Target, the sulfur carrier protein ThiS from Bacillales: MNLIINSDEVLVDDAVSTVADLLSYFELDQKVAIVELNRVILEKSKHADARLANGDVVEIVHFVGGG
Starting binder, a 90-residue minibinder: SPEFARLVKGLSQRDRRAVLRVGEDAYEEVRREGIEDPDEITDAVVRQAQKVPGRMTREVLLVLAGISEAIAAGPAMAEEYIRIVRELAQ

Modelled complex:
């Protein structure tokens, strides 16, 4: 599956089907992360039901705290 | 956190005021409802962010993620991060 993630074209494993899978794929599922899928900011409770399609535009942010 | 302050300084005044409103309203919801789970805290932040008209930039979303993390860390950190935003928002 080919996605636009943070403005970059990214090829991900075909086993990735949801936003929750995508976060786990990048090892971000244990982090405070905010996801925007196709211009919609998603609640984390909705990540497991938000299905990805080829060409989807995703913004993923997480804060790395502390100095 | 100097890193958080730097991110907030990178926002326009309009975006700083939007982040302040989202952060204050999300923190009030978390306190009122006794929310402790980090995922539920992030959802409170997201629900408040969804109420702001217009598009949020990646930089705004990153600051909101920082606020969500601060709220999850406890009242002292939550109040410190919100204070930083309040001081920079005019």
């Amino acid at each position: 599956m080919n996605l636009i993630i943070n403005s970059d074209e990214v090829l991900v494993d075909d086993a990735v089907s949801t936003v929750a899978d995508l976060l786990s794929y990048f090892e971000l599922d244990q982090k405070v992360a905010i996801v925007e899928l196709n211009r919609v900011i998603l609640e984390k409770s909705k990540h497991a039901d938000a299905r990805l399609a080829n060409g989807d535009v995703v913004e993923i942010v997480h804060f790395v705290g502390g100095g | 956190s100097p890193e958080f302050a730097r991110l907030v300084k990178g926002l326009s005044q309009r975006d700083r005021r939007a982040v302040l409103r989202v952060g204050e309203d999300a923190y009030e919801e978390v306190r009122r409802e006794g929310i402790e789970d980090p995922d539920e805290i992030t959802d409170a932040v997201v629900r408040q962010a969804q109420k702001v008209p217009g598009r949020m930039t990646r930089e705004v979303l990153l600051v909101l993620a920082g606020i969500s993390e601060a709220i999850a860390a406890g009242p002292a950190m939550a109040e410190e991060y919100i204070r930083i935003v309040r001081e920079l928002a005019q």

ThiS is a small protein that carries sulfur on its C-terminal glycine during thiamin synthesis. The binder is a bundle of helices, and three parts of it face the target. Helix 3 runs along target residues I41, E43, K44 and S45. There the binder's V46 lies against I41 and E43, its Q50 hydrogen-bonds to the backbone of I41, and its D43 bonds to S45 and to the backbone of K44 and S45. The loop after helix 3 places the binder's R55 in a salt bridge with the target's E36. Helix 4 crosses the greasy strand surface formed by I34, V61 and the neighbouring F63, using L61, L62 and A65, while its R58 pairs with the target's E59. At the edge, F4, L7 and Y81 of the binder gather around F63, close to the target's glycine-rich tail.

The site is therefore mixed: a hydrophobic strip made of V32, I34, I41, V61 and F63, bordered by charges at E36, R39, E43, K44 and E59. All structures here are models, and whether a substitution helped, hurt or left binding unchanged was likewise judged by computation, not by experiment.

## V46T, helix 3

This substitution exchanged a valine in the middle of helix 3 for threonine. The design was less likely to bind than the starting binder, by the model, so the starting binder remained the baseline.

V46 sat against the target's I41 and E43, and T46 kept both contacts. Threonine is close to valine in size but carries a hydroxyl, so the likeliest reason is the cost of placing a polar group against I41. The salt bridge between the binder's R55 and the target's E36 was also missing from this model, which may have contributed.

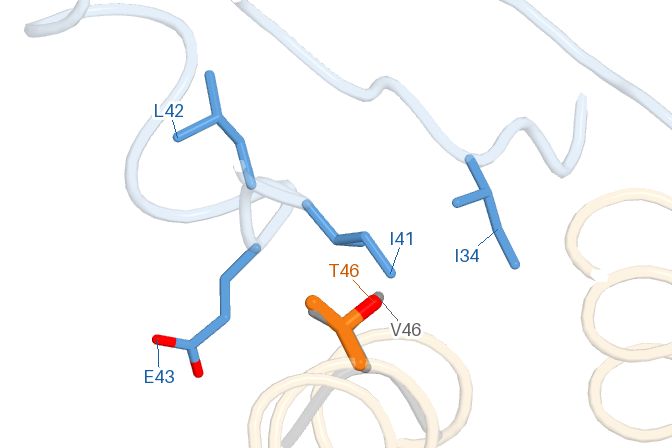
V46T, with the old side chain in gray, the new one in orange and target residues I34, I41, L42 and E43 in blue. Dashes in these pictures mark polar contacts in a single prediction; the description keeps to bonds found in a majority of the models.

## T42L, helix 3

Here a threonine one turn before V46 became leucine. Predicted affinity increased, and the design became the new baseline.

T42 had only grazed the target's V32, A33 and I34. L42 settled firmly against I34, and the binder's L61 also reached that isoleucine, though it gave up V61. The salt bridge from the binder's D39 to the target's K44 disappeared. The gain probably reflects a larger, fully nonpolar side chain meeting a nonpolar patch, which in the model outweighed the lost charge pair.

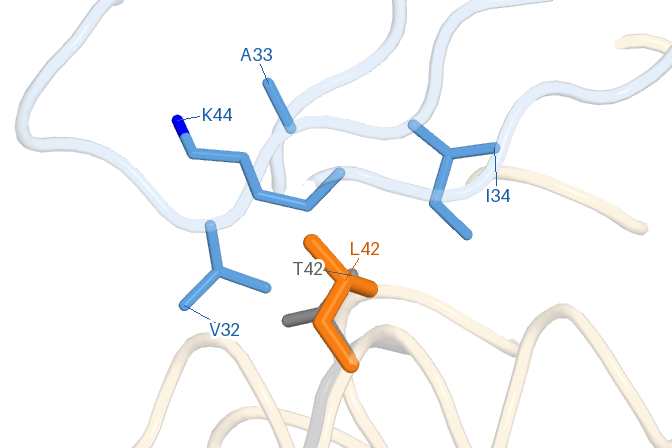
T42L beside target residues V32, A33, I34 and K44.

## A49P, helix 3

This substitution put a proline in place of alanine inside helix 3. The model judged the design far less likely to bind than the baseline, and it was dropped.

A49 had made only slight contact with the target's I41, and P49 made no lasting contact at all. So small a loss cannot account for so large a drop. Proline lacks the backbone hydrogen that a helix uses for its own bonding, so the probable cause is damage to the helix that also carries L42, D43, V46 and Q50. Some neighbours gained contacts in the model, but L62 of the binder lost F63.

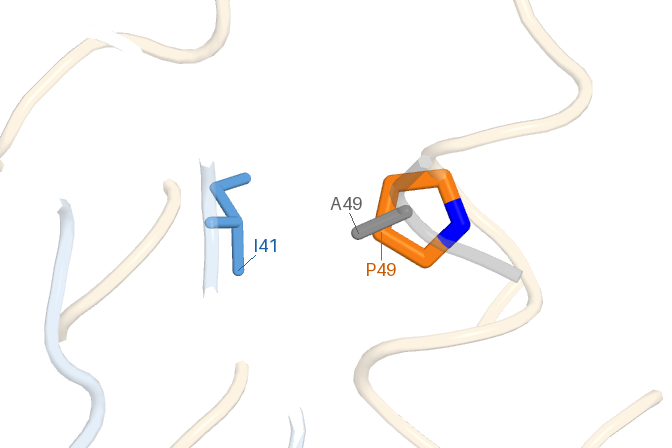
A49P near target residue I41.

## Y81L, helix 5

Tyrosine 81, on the last helix, was replaced by leucine. Predicted affinity was essentially unchanged, and the baseline stayed as it was.

Y81 had rested on the target's F63, whereas L81 had no lasting contact with the target. Since losing the ring's contact cost nothing noticeable, this edge of the interface seems to contribute little. The binder's L61 picked up a contact with V61, which may have offset part of the loss.

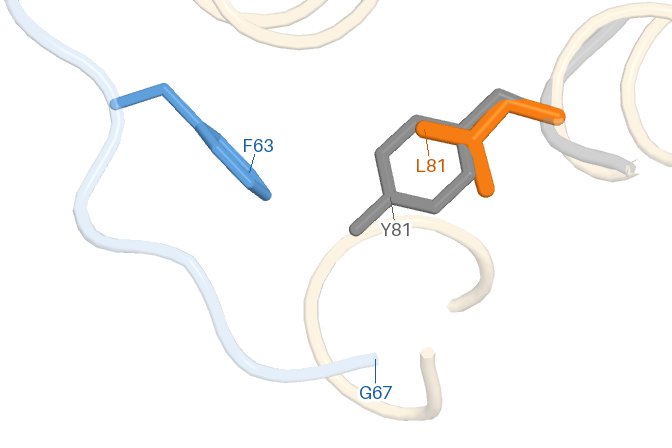
Y81L near target residues F63 and G67.

## M77L, helix 5

One turn earlier on the same helix, methionine 77 became leucine. The model saw no real difference from the baseline, which was kept.

M77 had only brushed the target's G67, at the very end of the chain, and L77 did not hold even that. Both side chains are nonpolar and similar in size, and the contact was faint to begin with, so a neutral result is what one would expect.

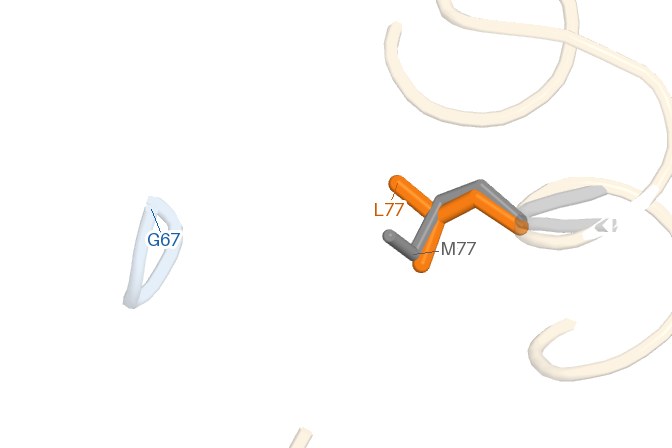
M77L near target residue G67.

## Y81H, helix 5

Position 81 was changed again, this time from tyrosine to histidine. The design was about as likely to bind as the baseline, by the model, and was not carried forward.

As with leucine, the new side chain lost the contact with the target's F63. The binder's D43 also lost its packing against K44. A nonpolar and a polar replacement thus gave the same neutral result, which suggests that the contact from position 81 is dispensable.

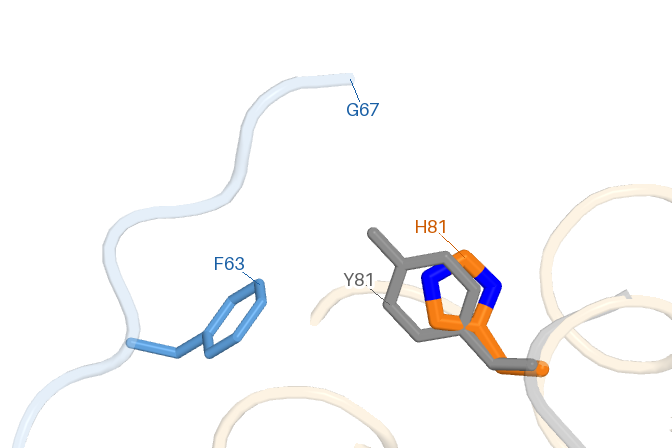
Y81H near target residues F63 and G67.

## L42Y, helix 3

The leucine at position 42 was replaced by tyrosine. Predicted affinity decreased, and L42 was retained.

On contacts alone this might have looked like an improvement. Y42 touched the target's A33, I34, E43 and K44, and its side chain hydrogen-bonded to the backbone of A33 and V35. The D39 to K44 salt bridge returned as well, while the binder's L61 moved from I34 to E36. The contacts do not explain the decline. One possibility is that a bulky side chain with a polar hydroxyl suits this greasy spot less well than leucine does.

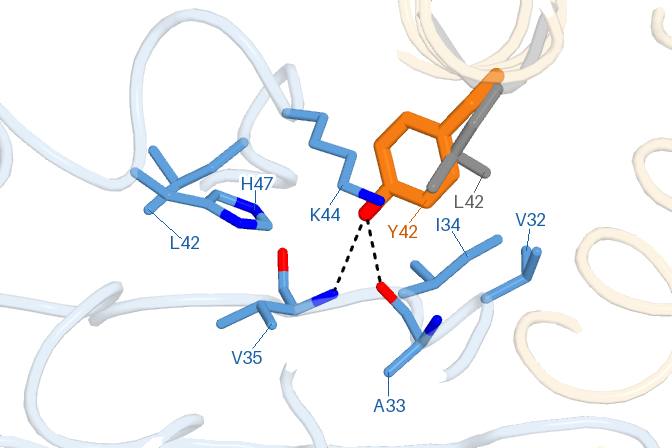
L42Y among target residues V32, A33, I34, V35, L42, K44 and H47.

## R55K, loop after helix 3

In this design the loop arginine at position 55 became lysine. The model scored it level with the baseline, which did not change.

R55 formed a salt bridge with the target's E36 while also lying against R39, a residue of like charge. K55 kept the salt bridge and gave up the contact with R39. Lysine carries the same positive charge, which is probably why the exchange was tolerated.

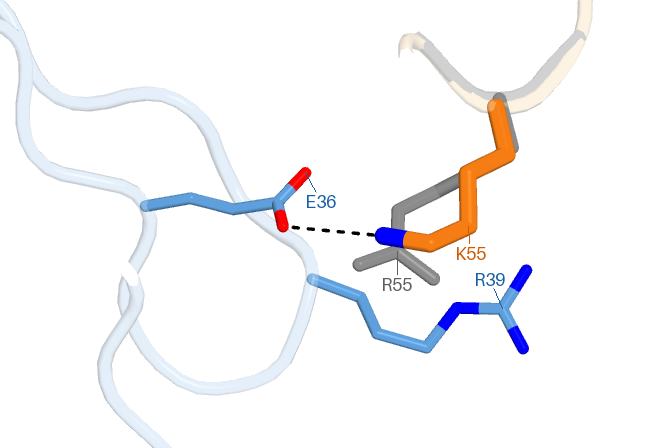
R55K near target residues E36 and R39.

## L61H, E69D and Y81S, helices 4 and 5

Three substitutions were made together: leucine 61 to histidine and glutamate 69 to aspartate on helix 4, and tyrosine 81 to serine on helix 5. The design was far less likely to bind, by the model, and the baseline stood.

L61 had lain against the target's I34 and I41. H61 kept I34, lost I41, and added contacts with V61 and E36, including a hydrogen bond to E36. D69 brushed V32, F63 and G65 just as E69 had, and S81 lost F63. Elsewhere, the binder's L62 also lost F63. Putting a polar ring among isoleucines is a plausible source of trouble, but the three changes came together and the drop cannot be assigned to any one of them.

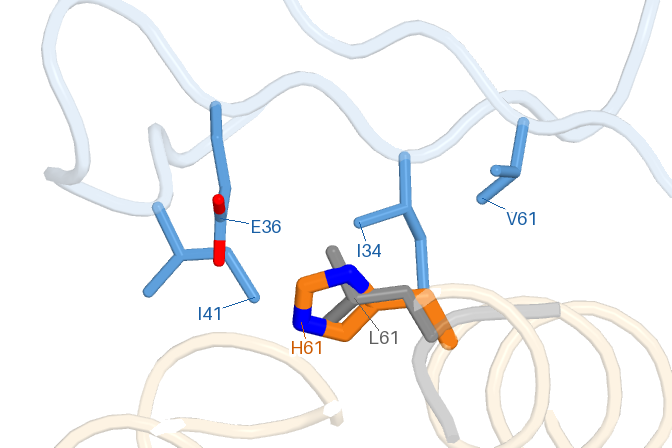
L61H, from the design that also carried E69D and Y81S, with target residues I34, E36, I41 and V61.

## A65M, helix 4

Alanine 65, facing the strand surface, was enlarged to methionine. Predicted affinity held steady, and the alanine was kept.

A65 had touched only the target's I34. M65 spread over V32, I34, V61, H62 and F63, a much wider nonpolar contact. In the same model, however, the binder's F4 and L7 lost F63, and R58 lost its salt bridge with E59. The likely reading is that the larger side chain gained contacts locally at the expense of others nearby, leaving no net benefit.

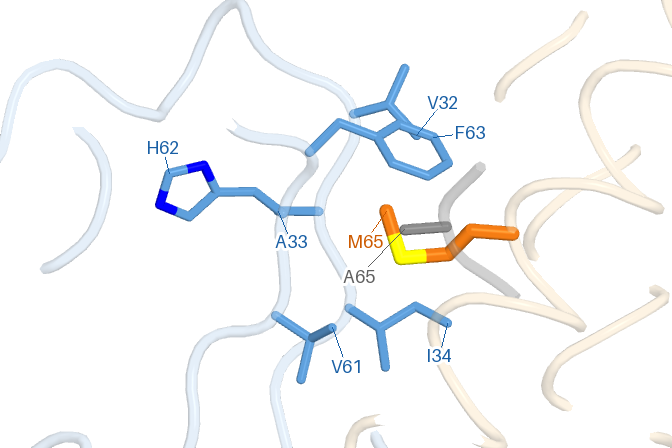
A65M among target residues V32, A33, I34, V61, H62 and F63.

## L62I, helix 4

Leucine 62, in the middle of helix 4, was changed to isoleucine. The design was more likely to bind, by the model, and it replaced the baseline.

L62 had contacted the target's V61, H62 and F63. I62 kept V61 and F63 and let go of H62, which the binder's A65 then touched. Y81 lost its contact with F63. The two side chains are equally greasy and differ only in shape, so a better fit against V61 and F63 is possible, but the contact changes do not show where the gain came from.

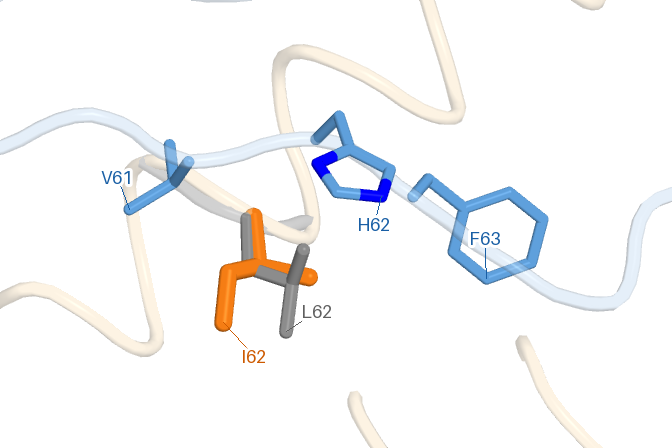
L62I with target residues V61, H62 and F63.

## L61M, helix 4

The neighbouring leucine 61 was replaced by methionine. The model found the design no better and no worse than the baseline, and L61 remained.

L61 sat on the target's I34 and I41. M61 held both and also reached E36. Methionine is nonpolar and about as large as leucine, which probably explains why the substitution was accepted, and the added contact with a charged residue brought no visible benefit.

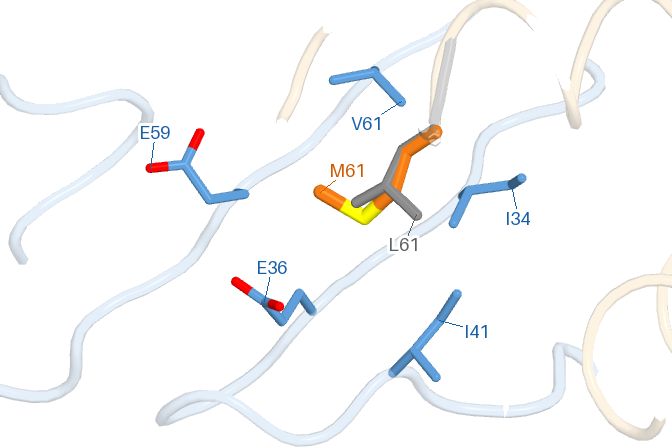
L61M among target residues I34, E36, I41, E59 and V61.

## Y81F, helix 5

Tyrosine 81 was changed to phenylalanine, removing only the hydroxyl. Predicted affinity stayed about where it was, and the baseline was unchanged.

In the current baseline Y81 made only passing contact with the target's F63 and G66. F81 lay more firmly on F63, ring near ring. Even this firmer contact did not shift the prediction, in keeping with the small effect of the earlier single changes at this position.

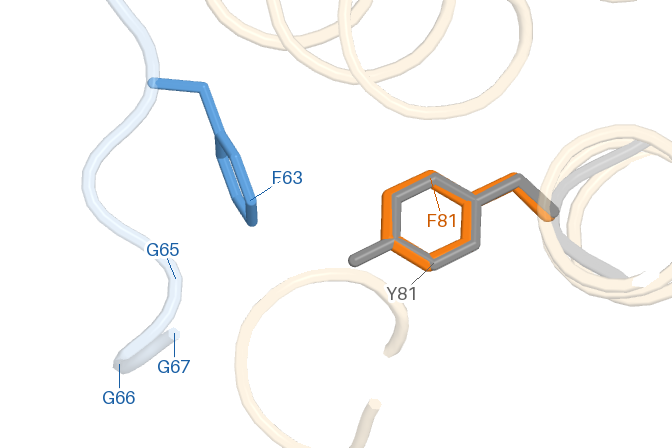
Y81F near target residues F63, G65, G66 and G67.

## R55F, loop after helix 3

The loop arginine was tried as phenylalanine. This design was less likely to bind, by the model, and R55 was kept.

F55 still lay against the target's R39, but it could not form the salt bridge that R55 made with E36. Lysine had preserved that bridge and cost nothing, whereas phenylalanine removed it and cost affinity in the prediction. The positive charge facing E36 is therefore the likely reason this position matters.

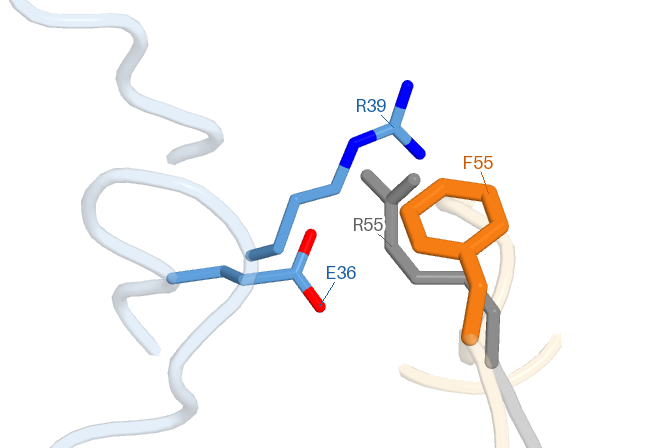
R55F near target residues E36 and R39.

## E69D, helix 4

Glutamate 69, near the end of helix 4, was shortened to aspartate, this time alone. Predicted affinity went down, and the glutamate stayed.

Both side chains touched the target's V32, and both carry a negative charge, so the direct contact does not explain the result. Aspartate is one carbon shorter, and the loss of reach may matter. The binder's L61 also lost its contact with I34 in this model.

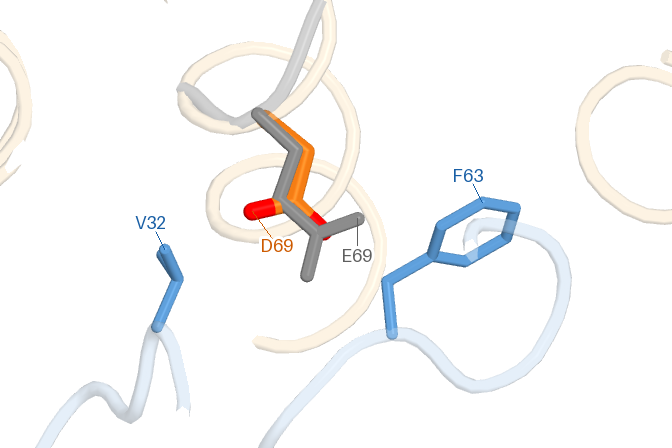
E69D near target residues V32 and F63.

## R47T, helix 3

Arginine 47 was replaced by threonine. The design matched the baseline in predicted binding, and the baseline was left alone.

R47 had both touched the target's E43 and formed a salt bridge with it. T47 kept the touch but lost the bridge. The binder's own D43, which carries the same charge as E43, no longer sat close to it in this model, and that relief may have compensated for the missing charge pair.

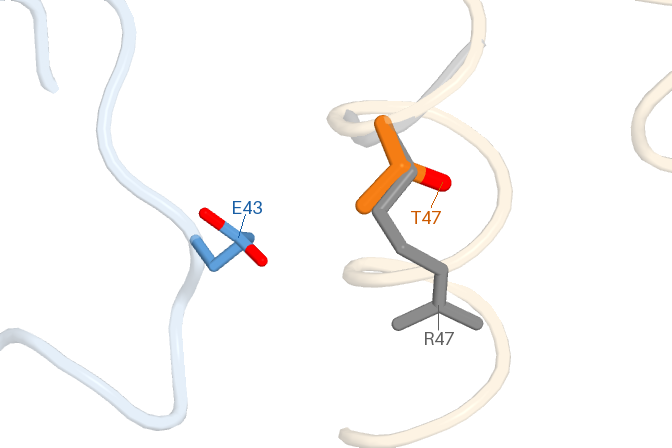
R47T beside target residue E43.

## L7W, helix 1

On the first helix, leucine 7 became tryptophan. By the model, binding was neither strengthened nor weakened, and leucine was retained.

L7 lay against the target's F63, and so did W7. A much larger aromatic side chain added no new partner, which probably explains the flat result: F63 already had hydrophobic company from the binder's F4.

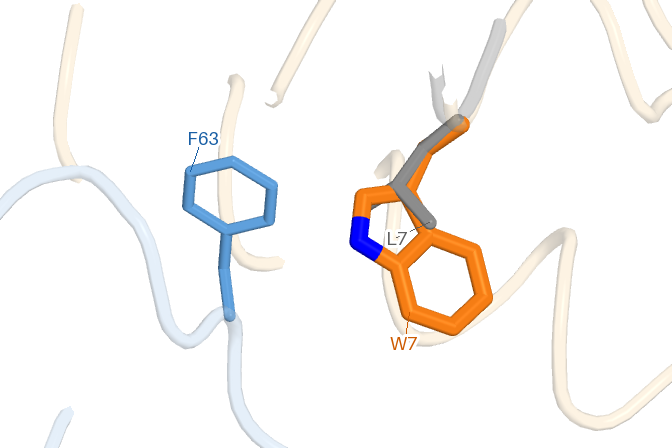
L7W beside target residue F63.

## L42V, L64I and Y81V, helices 3, 4 and 5

This design combined three substitutions: leucine 42 to valine, leucine 64 to isoleucine and tyrosine 81 to valine. It was less likely to bind, by the model, and the baseline was kept.

L42 had packed well against the target's V32, I34 and K44, and V42 only skimmed them. I64 grazed I34 much as L64 had, and V81 lost its light contacts with F63 and G66. The binder's L61 also let go of I34 and I41. The shorter side chain at position 42 is the most visible loss, but with three changes at once its share is unproven.

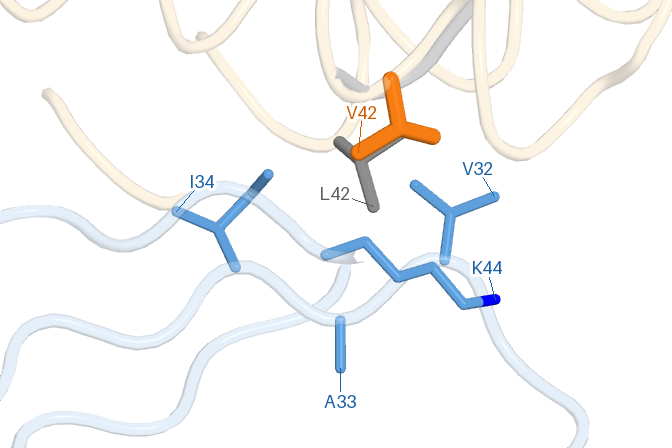
L42V, from the design that also carried L64I and Y81V, with target residues V32, A33, I34 and K44.

## M56P, L64F and S68A, loop and helix 4

Three more substitutions were combined: methionine 56 to proline in the loop, and leucine 64 to phenylalanine and serine 68 to alanine on helix 4. Predicted affinity increased, and the design became the new baseline.

M56 had only grazed the target's E36 and I41, while P56 rested properly on I41. F64 and A68 touched I34 and V32 as faintly as their predecessors had. Nearby, the binder's L61 exchanged I34 for E36, M77 reached G67, and Y81 regained F63. The new contact at P56 is the clearest direct change, but no design separated the three, so the credit stays shared.

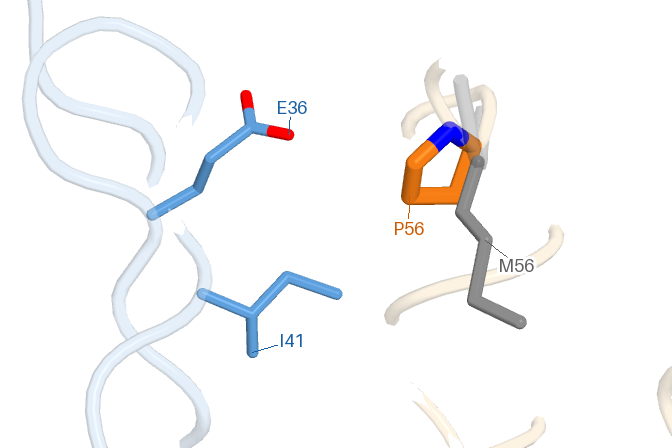
M56P, from the design that also carried L64F and S68A, with target residues E36 and I41.

## The final design

The last baseline was also the best design overall, and the model rated it far more likely to bind than the starting binder. It carries T42L, M56P, L62I, L64F and S68A.

Final binder: SPEFARLVKGLSQRDRRAVLRVGEDAYEEVRREGIEDPDEILDAVVRQAQKVPGRPTREVLIVFAGIAEAIAAGPAMAEEYIRIVRELAQ

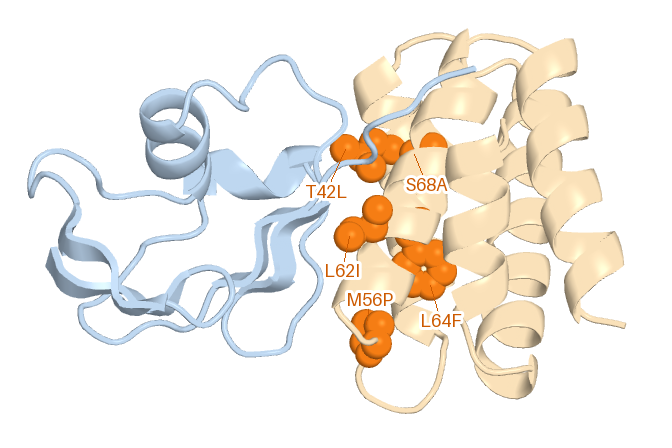
The whole final complex, with the target in pale blue, the binder in pale orange and the side chains that differ from the start as orange spheres.

## What this target wants from a binder

The predictions favor a nonpolar core on helices 3 and 4, set against V32, I34, I41, V61 and F63 of the target. Position 42 is the clearest case: leucine was preferred to both threonine and tyrosine, and valine appeared only in a weaker combination. Position 46 favored valine over threonine. Position 61 accepted leucine or methionine, while histidine was seen only in a trio that fared badly. Position 62 favored isoleucine over leucine. At position 65 alanine was enough, since a larger side chain brought more contacts but no gain.

Around that core, charge should match charge. A positive side chain at position 55, arginine or lysine, suits the target's E36, and an aromatic one did not replace it. Glutamate was preferred to aspartate at position 69, for reasons the contacts leave unclear. Yet not every salt bridge counted, because R47 could be lost without a predicted penalty. The binder's D43, Q50 and R58 make persistent polar contacts with the target and look worth keeping, although none was tested by substitution.

The edge near F63 and the glycine tail is forgiving. Leucine, histidine and phenylalanine at position 81, leucine at 77 and tryptophan at 7 all left the prediction where it was, so effort there is less likely to pay.

The main things to avoid are proline within helix 3, polar groups pressed against the isoleucines, and judging a substitution by its number of contacts. Proline in the loop at position 56 belonged to a favorable combination, so the objection is to its place in the helix, not to the residue itself.